Fitting a helical minibinder to a DUF3598 protein

How does a helix grip a surface where charged and oily side chains lie side by side? Charges give up water when they are buried and need partners in return, while nonpolar groups need a close fit. This site on a DUF3598 domain-containing protein from Gammaproteobacteria posed both problems, with aspartates, arginines and tryptophans spread over its strands and loops.

Target sequence, possibly one domain of the protein: MSLKETMPIISSSDGVWEGWYRHYDADGDKIDEHTSRLLCRFLDEHNYHQTNQYFWPDGTVEIKDFPTRIENNKLVFFTHIDGWAAEVPLDTYNRTVMLNWTRHNEPDLYLYEMIQHSDCRKFRSRVWQWFRGGRLWKRTLIDEHFVSPDWAKYEENPQPPKL

Starting minibinder, 83 residues: SRPGETEEELAIRQEAERLGRKLEFALTRFKREAKNGRFTDDENAYADRAQKFLDEVQAKEKPDQDDVDTARAFVNQVKKFLN

Predicted starting complex, target first:
């Protein structure tokens, strides 16, 4: 069976997404925000690689890489973080991906993420819940839209998205 | 609460922890923007003192009201630099 058949929600991420990351502390006060571009790359049937480009208002650019293996209908992190992403049948609309990870060098820090796609698969909402020492430390609210199926076009010399 | 901790001592510790997290996030943003030369030498020195205070108060088993008042002052001032 193809990835489109076994992981229809996750495979619909293939391509380029742009949007906003907004960060809040545990009291709900805004910390900061930046724009983003995500390159969601299905390299083959066993390998998915996500690249996150963060564009801070002060001009700082951060690039984060998350290689995964595709195993048992999951994206499995295996390098600097440990965890997985999987489709979850929370309702009849088949739209939800749940994700978790910890960091090798900061085992007391962990994250849960919920991703929900729109019915047209062109918009998604993502929520990061960050925990440190077992307590909520911060939240990140993410809103993104699909830009292009062609992630190779966006790999070099990234420029801020026009939002 | 901890064994032997009064209601007042718990409230002080919880407020110091809350303000410490706010100071940590403010200083993280400050340091990122400082790399681009946004802040004066005096502002950078203040932020350095705030970071030293944060490290010390987070190591305390029993913070007091002076620690809470100092944490609040650092949070407020660093946030002003960021505006």
């Amino acid at each position: 069976m193809s990835l489109k058949e076994t992981m229809p929600i996750i495979s619909s991420s293939d391509g380029v997404w742009e949007g906003w990351y907004r960060h809040y502390d545990a009291d709900g006060d805004k910390i900061d925000e930046h724009t983003s571009r995500l390159l969601c790359r299905f390299l083959d049937e066993h390998n998915y690689h996500q690249t996150n480009q963060y564009f801070w208002p002060d001009g700082t650019v951060e690039i984060k890489d998350f290689p995964t293996r595709i195993e048992n209908n999951k994206l499995v992190f295996f390098t600097h973080i440990d965890g997985w992403a999987a489709e979850v049948p929370l309702d009849t609309y088949n739209r939800t991906v749940m994700l978790n990870w910890t960091r090798h060098n900061e085992p007391d820090l962990y994250l849960y993420e919920m991703i929900q796609h729109s019915d047209c698969r062109k918009f998604r909402s993502r929520v990061w819940q960050w925990f440190r020492g077992g307590r909520l430390w911060k939240r990140t609210l993410i809103d993104e839209h699909f830009v292009s199926p062609d992630w190779a076009k966006y790999e070099e010399n990234p420029q801020p998205p026009k939002l | 609460s901890r064994p032997g901790e009064t209601e007042e001592e718990l409230a002080i510790r919880q407020e110091a922890e809350r303000l410490g997290r706010k100071l940590e996030f403010a200083l993280t943003r400050f340091k990122r923007e400082a790399k681009n030369g946004r802040f004066t030498d005096d502002e950078n020195a203040y932020a350095d003192r705030a970071q030293k205070f944060l490290d010390e108060v987070q190591a305390k088993e029993k913070p007091d009201q002076d620690d809470v008042d100092t944490a609040r002052a650092f949070v407020n001032q660093v946030k002003k630099f960021l505006n």

The binder met the site with its first helix. Its Arg18, Lys22 and Arg32 formed salt bridges with target aspartates, Phe25 lay against a partly nonpolar patch, and Arg21 and Glu33 each sat near a target residue of like charge. All structures and effects on binding described here were computed, not measured. Each mutant was made from, and compared with, the best design up to that point, called the reference.

1. With R21F/F25W/N36H, the binder was predicted to bind about as before. Phe21 removed a positive charge near target Arg135 and rested on target Arg132 and Trp137. Trp25 lost touch with target Asp25 but hydrogen-bonded to the Trp137 backbone, while His36 exchanged a hydrogen bond to the backbone of target Asp58 for one to Thr60. Binder Glu17 also paired with Arg135. Gains and losses may have cancelled, and the starting design remained the reference.

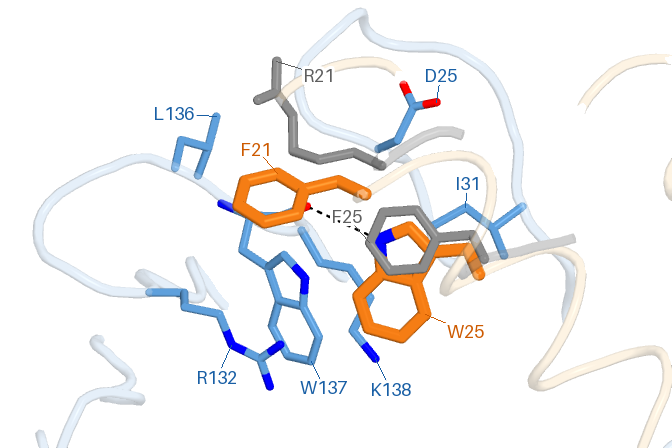
F25W and R21F near target Ile31, Arg132, Trp137 and Lys138, with old side chains in gray, new ones in orange and target residues in blue. Dashes in these pictures mark polar contacts in a single prediction; the description keeps to bonds found in a majority of the models.

2. Predicted affinity after K22R stood far below that of the reference. Binder Lys22 had bridged target Asp25, Asp27 and Asp29, whereas the mutant could not be placed on the target with confidence. Arginine kept the charge, so shape probably mattered: its broad, flat guanidinium may not fit where carboxylates gather around lysine's compact ammonium group. The change was dropped.

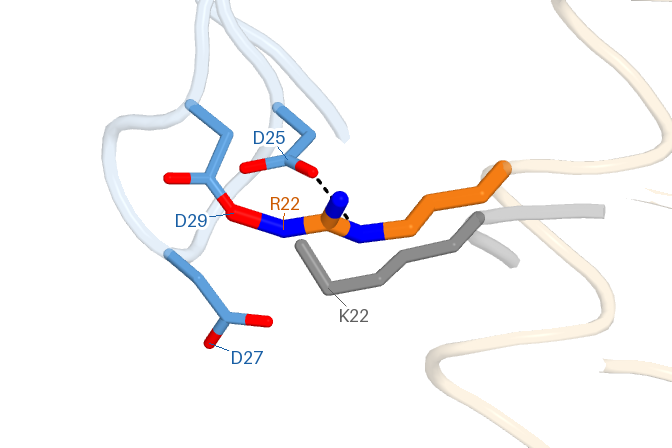
K22R beside target Asp25, Asp27 and Asp29.

3. When R29W/R32W/E33S was introduced, the computed verdict was severe impairment, and the mutant was set aside. Binder Arg32 had paired with target Asp32 and Asp58 while leaning on Trp56. Binder Arg29 had only grazed the target, and Glu33 had lain against Asp58. No reliable complex emerged. Losing the Arg32 salt bridges was a plausible cause, though the bulk of two tryptophans could also have contributed.

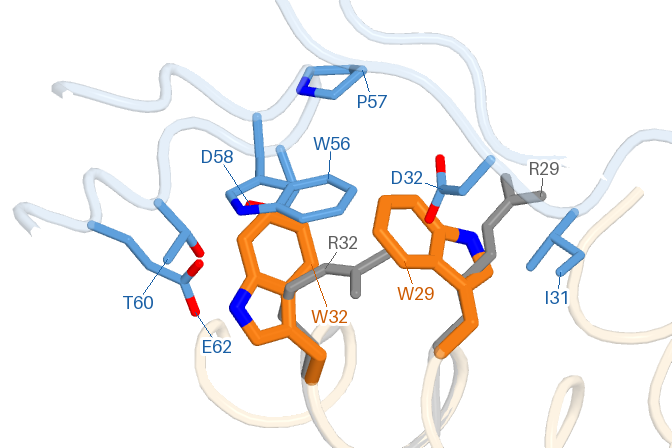
R29W and R32W overlaid on the reference pose, near target Ile31, Asp32, Trp56 and Asp58.

4. Carrying K22L/E24R/F25I, the binder was expected to bind far less readily. Leucine could not replace the salt bridges of Lys22, and isoleucine lacked the ring that Phe25 had laid against target Asp25, Ile31, Trp137 and Lys138. Binder Glu24 had merely brushed Trp137. With three changes and no dependable model of the complex, the blame could not be divided, and none was kept.

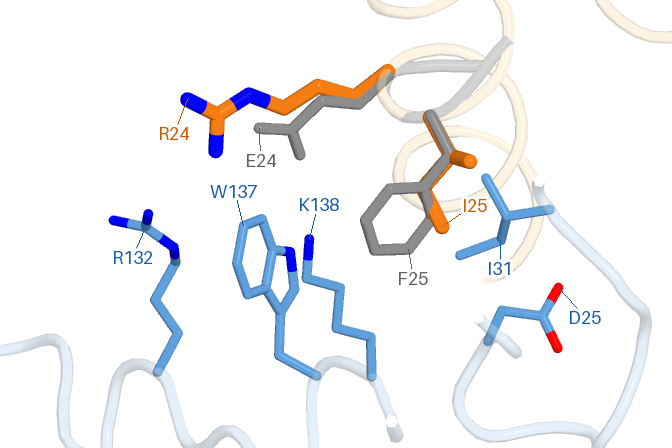
E24R and F25I overlaid on the reference pose, near target Ile31, Arg132, Trp137 and Lys138.

5. Modelled affinity after K22H/R29N/R32T fell far below that of the reference, which was retained. Binder Lys22 and Arg32 had each engaged a separate group of target aspartates. Histidine is mostly neutral and threonine is short and uncharged, so both groups probably lost their partners, although the mutant's position was too uncertain to show it.

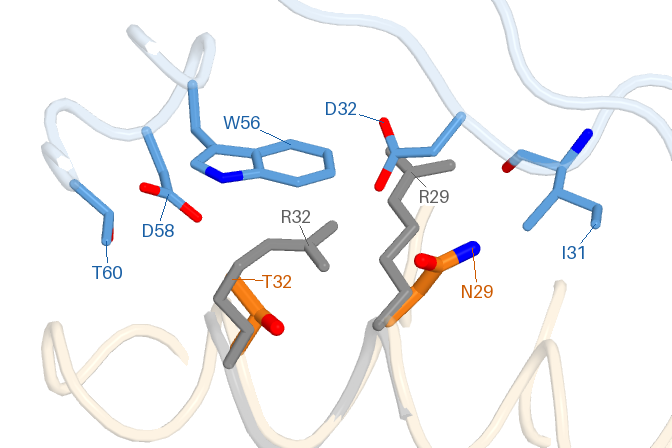
R32T and R29N overlaid on the reference pose, near target Ile31, Asp32, Trp56 and Asp58.

6. For R18M/R21A/F25N, the prediction was a large loss of binding, and the changes were discarded. Methionine could not reproduce the salt bridge from binder Arg18 to target Asp27. Binder Arg21 and Phe25 had both covered target Trp137, which a tiny alanine and a polar asparagine would presumably do poorly. No trustworthy arrangement was found in which to tell these effects apart.

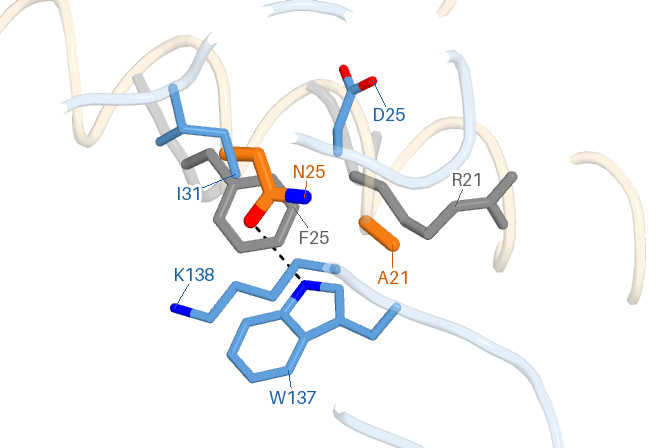
F25N and R21A with target Asp25, Ile31, Trp137 and Lys138.

7. With R18K/F25L/N36H, the binder was predicted to engage the target much less readily, so the reference stood. Its placement was unresolved, even though lysine preserved the charge at binder position 18 and leucine the oiliness at 25. Lysine's shorter reach toward target Asp27, or the loss of an aromatic face beside target Trp137, might have been responsible, but neither was tested alone.

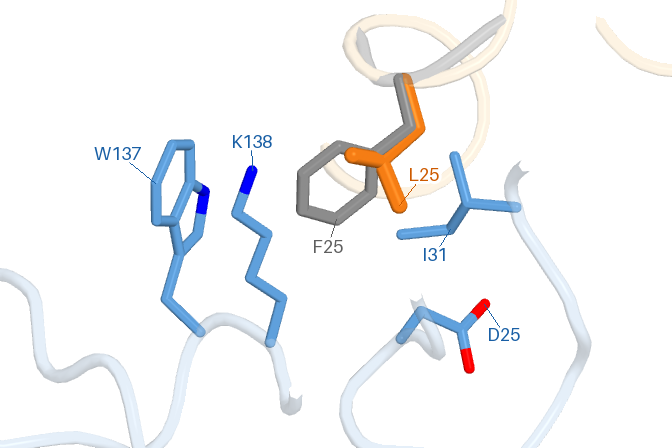
F25L overlaid on the reference pose, among target Asp25, Ile31, Trp137 and Lys138.

8. Computed affinity after R29H lay far below that of the reference, and arginine was retained. Binder Arg29 had made only glancing contact with target Ile31 and Asp32, and the mutant gave no credible complex, so the contacts did not explain the loss. A longer-range attraction between arginine and the acidic surface was one possibility.

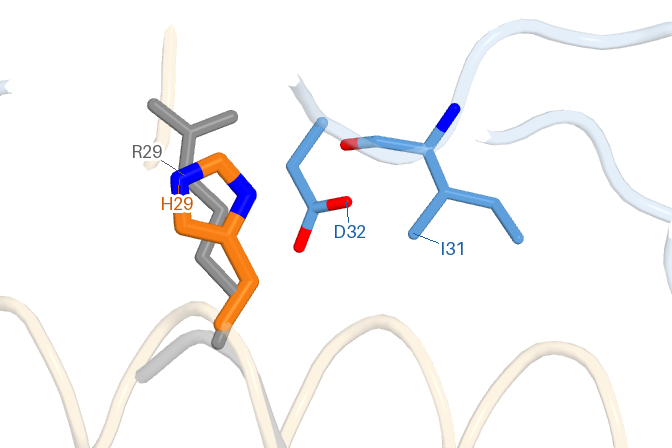
R29H beside target Ile31 and Asp32.

9. When N36H was introduced alone, the computed verdict was improvement, and this mutant became the reference. Binder Asn36 had hydrogen-bonded to the backbone of target Asp58. His36 settled against Asp58 and Gly59 and hydrogen-bonded to Thr60, which binder Arg32 now touched too. The imidazole ring probably suited this spot by offering both a flat surface and a polar nitrogen. In mutants 1 and 7, the accompanying changes had apparently masked its benefit.

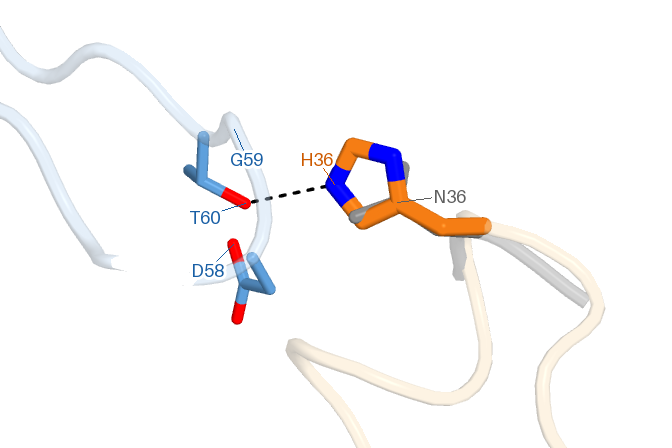
N36H beside target Asp58, Gly59 and Thr60.

10. Given L10E/G20A/R21D, the binder was predicted to bind more readily, and all three changes passed into the new reference. Like the arginine before it, binder Asp21 touched target Trp137, but it added a salt bridge to target Arg135. Binder Glu24 also paired with target Arg132. Positions 10 and 20 made no lasting target contact, so the charge reversal was the likeliest contributor, though this mutant did not isolate it.

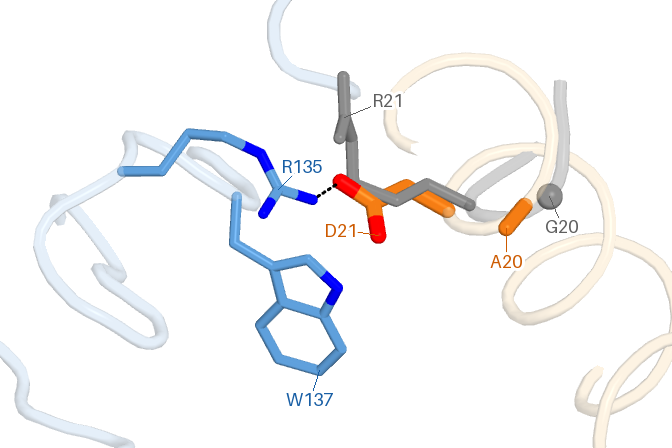
R21D and G20A with target Arg135 and Trp137.

11. Predicted affinity after D64T stood about level with that of the reference. Binder position 64 lay in a loop, and neither aspartate nor threonine there made steady contact with the target. Its charge seemed to matter little to the interface, and Asp64 stayed.

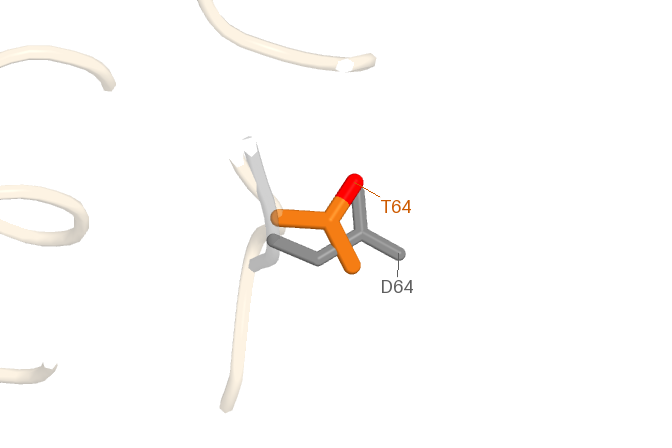
D64T, with no target residue near enough to draw.

12. When A20G was introduced, the prediction was essentially no change, and Ala20 was kept. Neither residue held a target contact from this position in the binder's first helix. Alanine generally favors a helix more than glycine does, but this reversal suggested that G20A had supplied little of the gain in mutant 10.

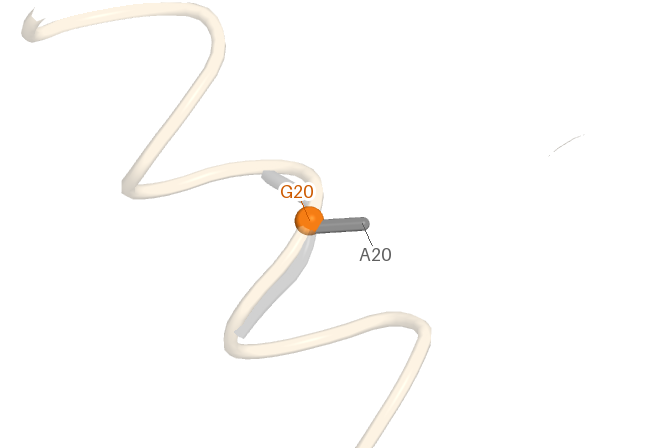
A20G, with no target residue within drawing range.

13. Bearing D21M, the binder was expected to bind less readily, so Asp21 remained. Methionine still rested on target Trp137 but could not form the salt bridge to target Arg135. Because the packing survived while the charge pair vanished, this single change supported the inference that the carboxylate at binder position 21 was useful in itself.

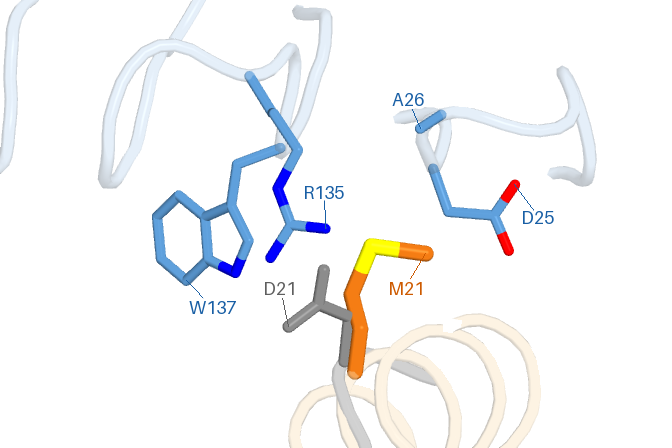
D21M near target Asp25, Ala26, Arg135 and Trp137.

14. Modelled affinity after K22G dropped far below that of the reference, and the change was rejected. Glycine removed the whole side chain that had joined target Asp25, Asp27 and Asp29, and the binder no longer had a well-defined place on the target. A looser helix may have contributed, but together with K22R, the result pointed to a need for lysine itself.

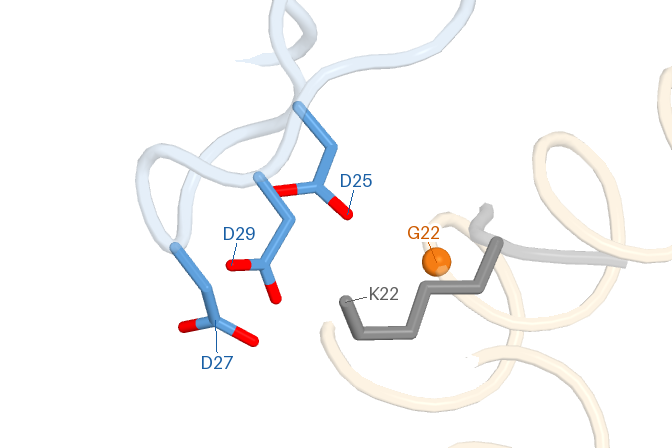
K22G beside target Asp25, Asp27 and Asp29.

15. For R32H, the computed verdict was severe impairment, leaving the reference unchanged. Binder Arg32 had bridged target Asp32 and Asp58 and lain against Trp56 and Thr60, whereas no contacts could be reliably assigned to histidine. Shorter and mostly uncharged, it probably could not span the two aspartates. This fitted the losses in mutants 3 and 5, which had also lacked Arg32.

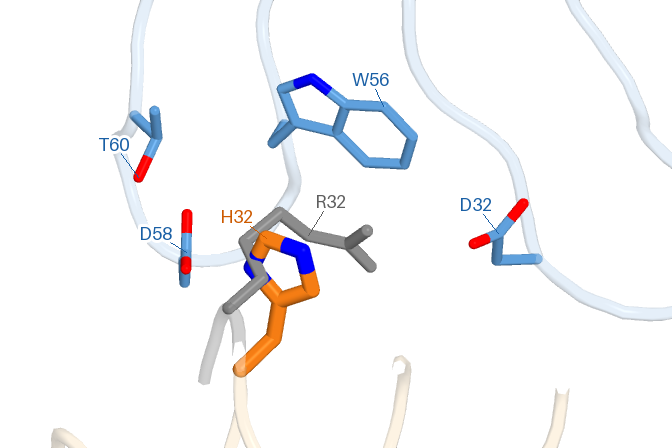
R32H among target Asp32, Trp56, Asp58 and Thr60.

16. With D21R/E33M/H36N, the binder was predicted to bind far less readily, and the mutant was not kept. Binder Arg21 again faced the like charge of target Arg135, and the bridge from binder Glu24 to target Arg132 disappeared. Asn36 held a hydrogen bond to target Thr60 but lost histidine's contacts with Asp58 and Gly59. Met33 removed a like charge beside Asp58, and binder Arg29 gained a bridge to target Asp32, yet the reversals at 21 and 36 probably outweighed any benefit.

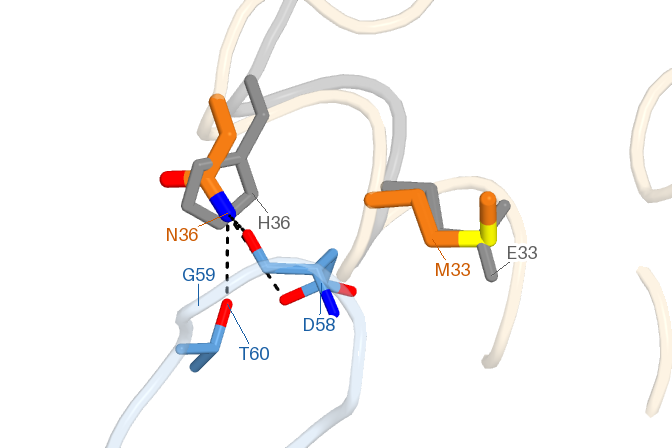
H36N and E33M beside target Asp58, Gly59 and Thr60.

The best design overall was mutant 10, which differed from the start by L10E/G20A/R21D/N36H. Its interface was modelled with confidence, and its predicted binding was far better than that of the starting design.

Final sequence: SRPGETEEEEAIRQEAERLADKLEFALTRFKREAKHGRFTDDENAYADRAQKFLDEVQAKEKPDQDDVDTARAFVNQVKKFLN

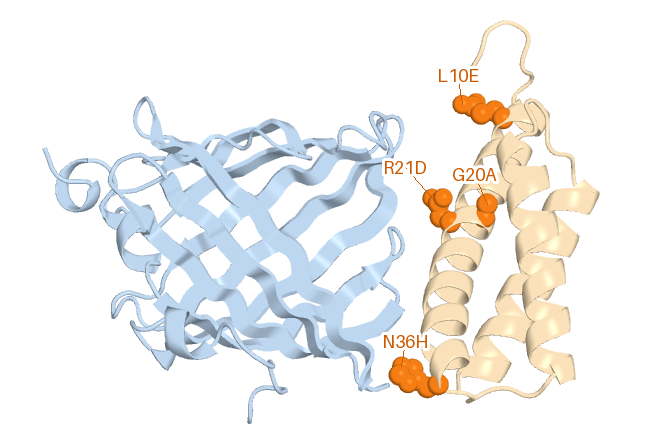
The whole final complex, with the target in pale blue, the binder in pale orange and side chains that differ from the start as orange spheres.

The predictions favored a helix that answered each patch of target charge locally. On the acidic part of the site, that meant binder Lys22 among target Asp25, Asp27 and Asp29, and binder Arg32 between target Asp32 and Asp58. Binder Arg29 was also favored over histidine despite its slight contact. On the basic part, the preference was for acids, with binder Asp21 opposite target Arg135 and, on less direct evidence, Glu24 opposite Arg132. Histidine at binder position 36 added packing and a hydrogen bond along target Asp58 to Thr60.

An aromatic ring at binder position 25, against target Ile31 and Trp137, and an arginine at 18, against target Asp27, also appeared worth preserving, although both were altered only alongside other residues. The predictions argued against a positive charge facing target Arg135, against shorter or neutral side chains at binder positions 22, 29 and 32, and against assuming that arginine could stand in for Lys22.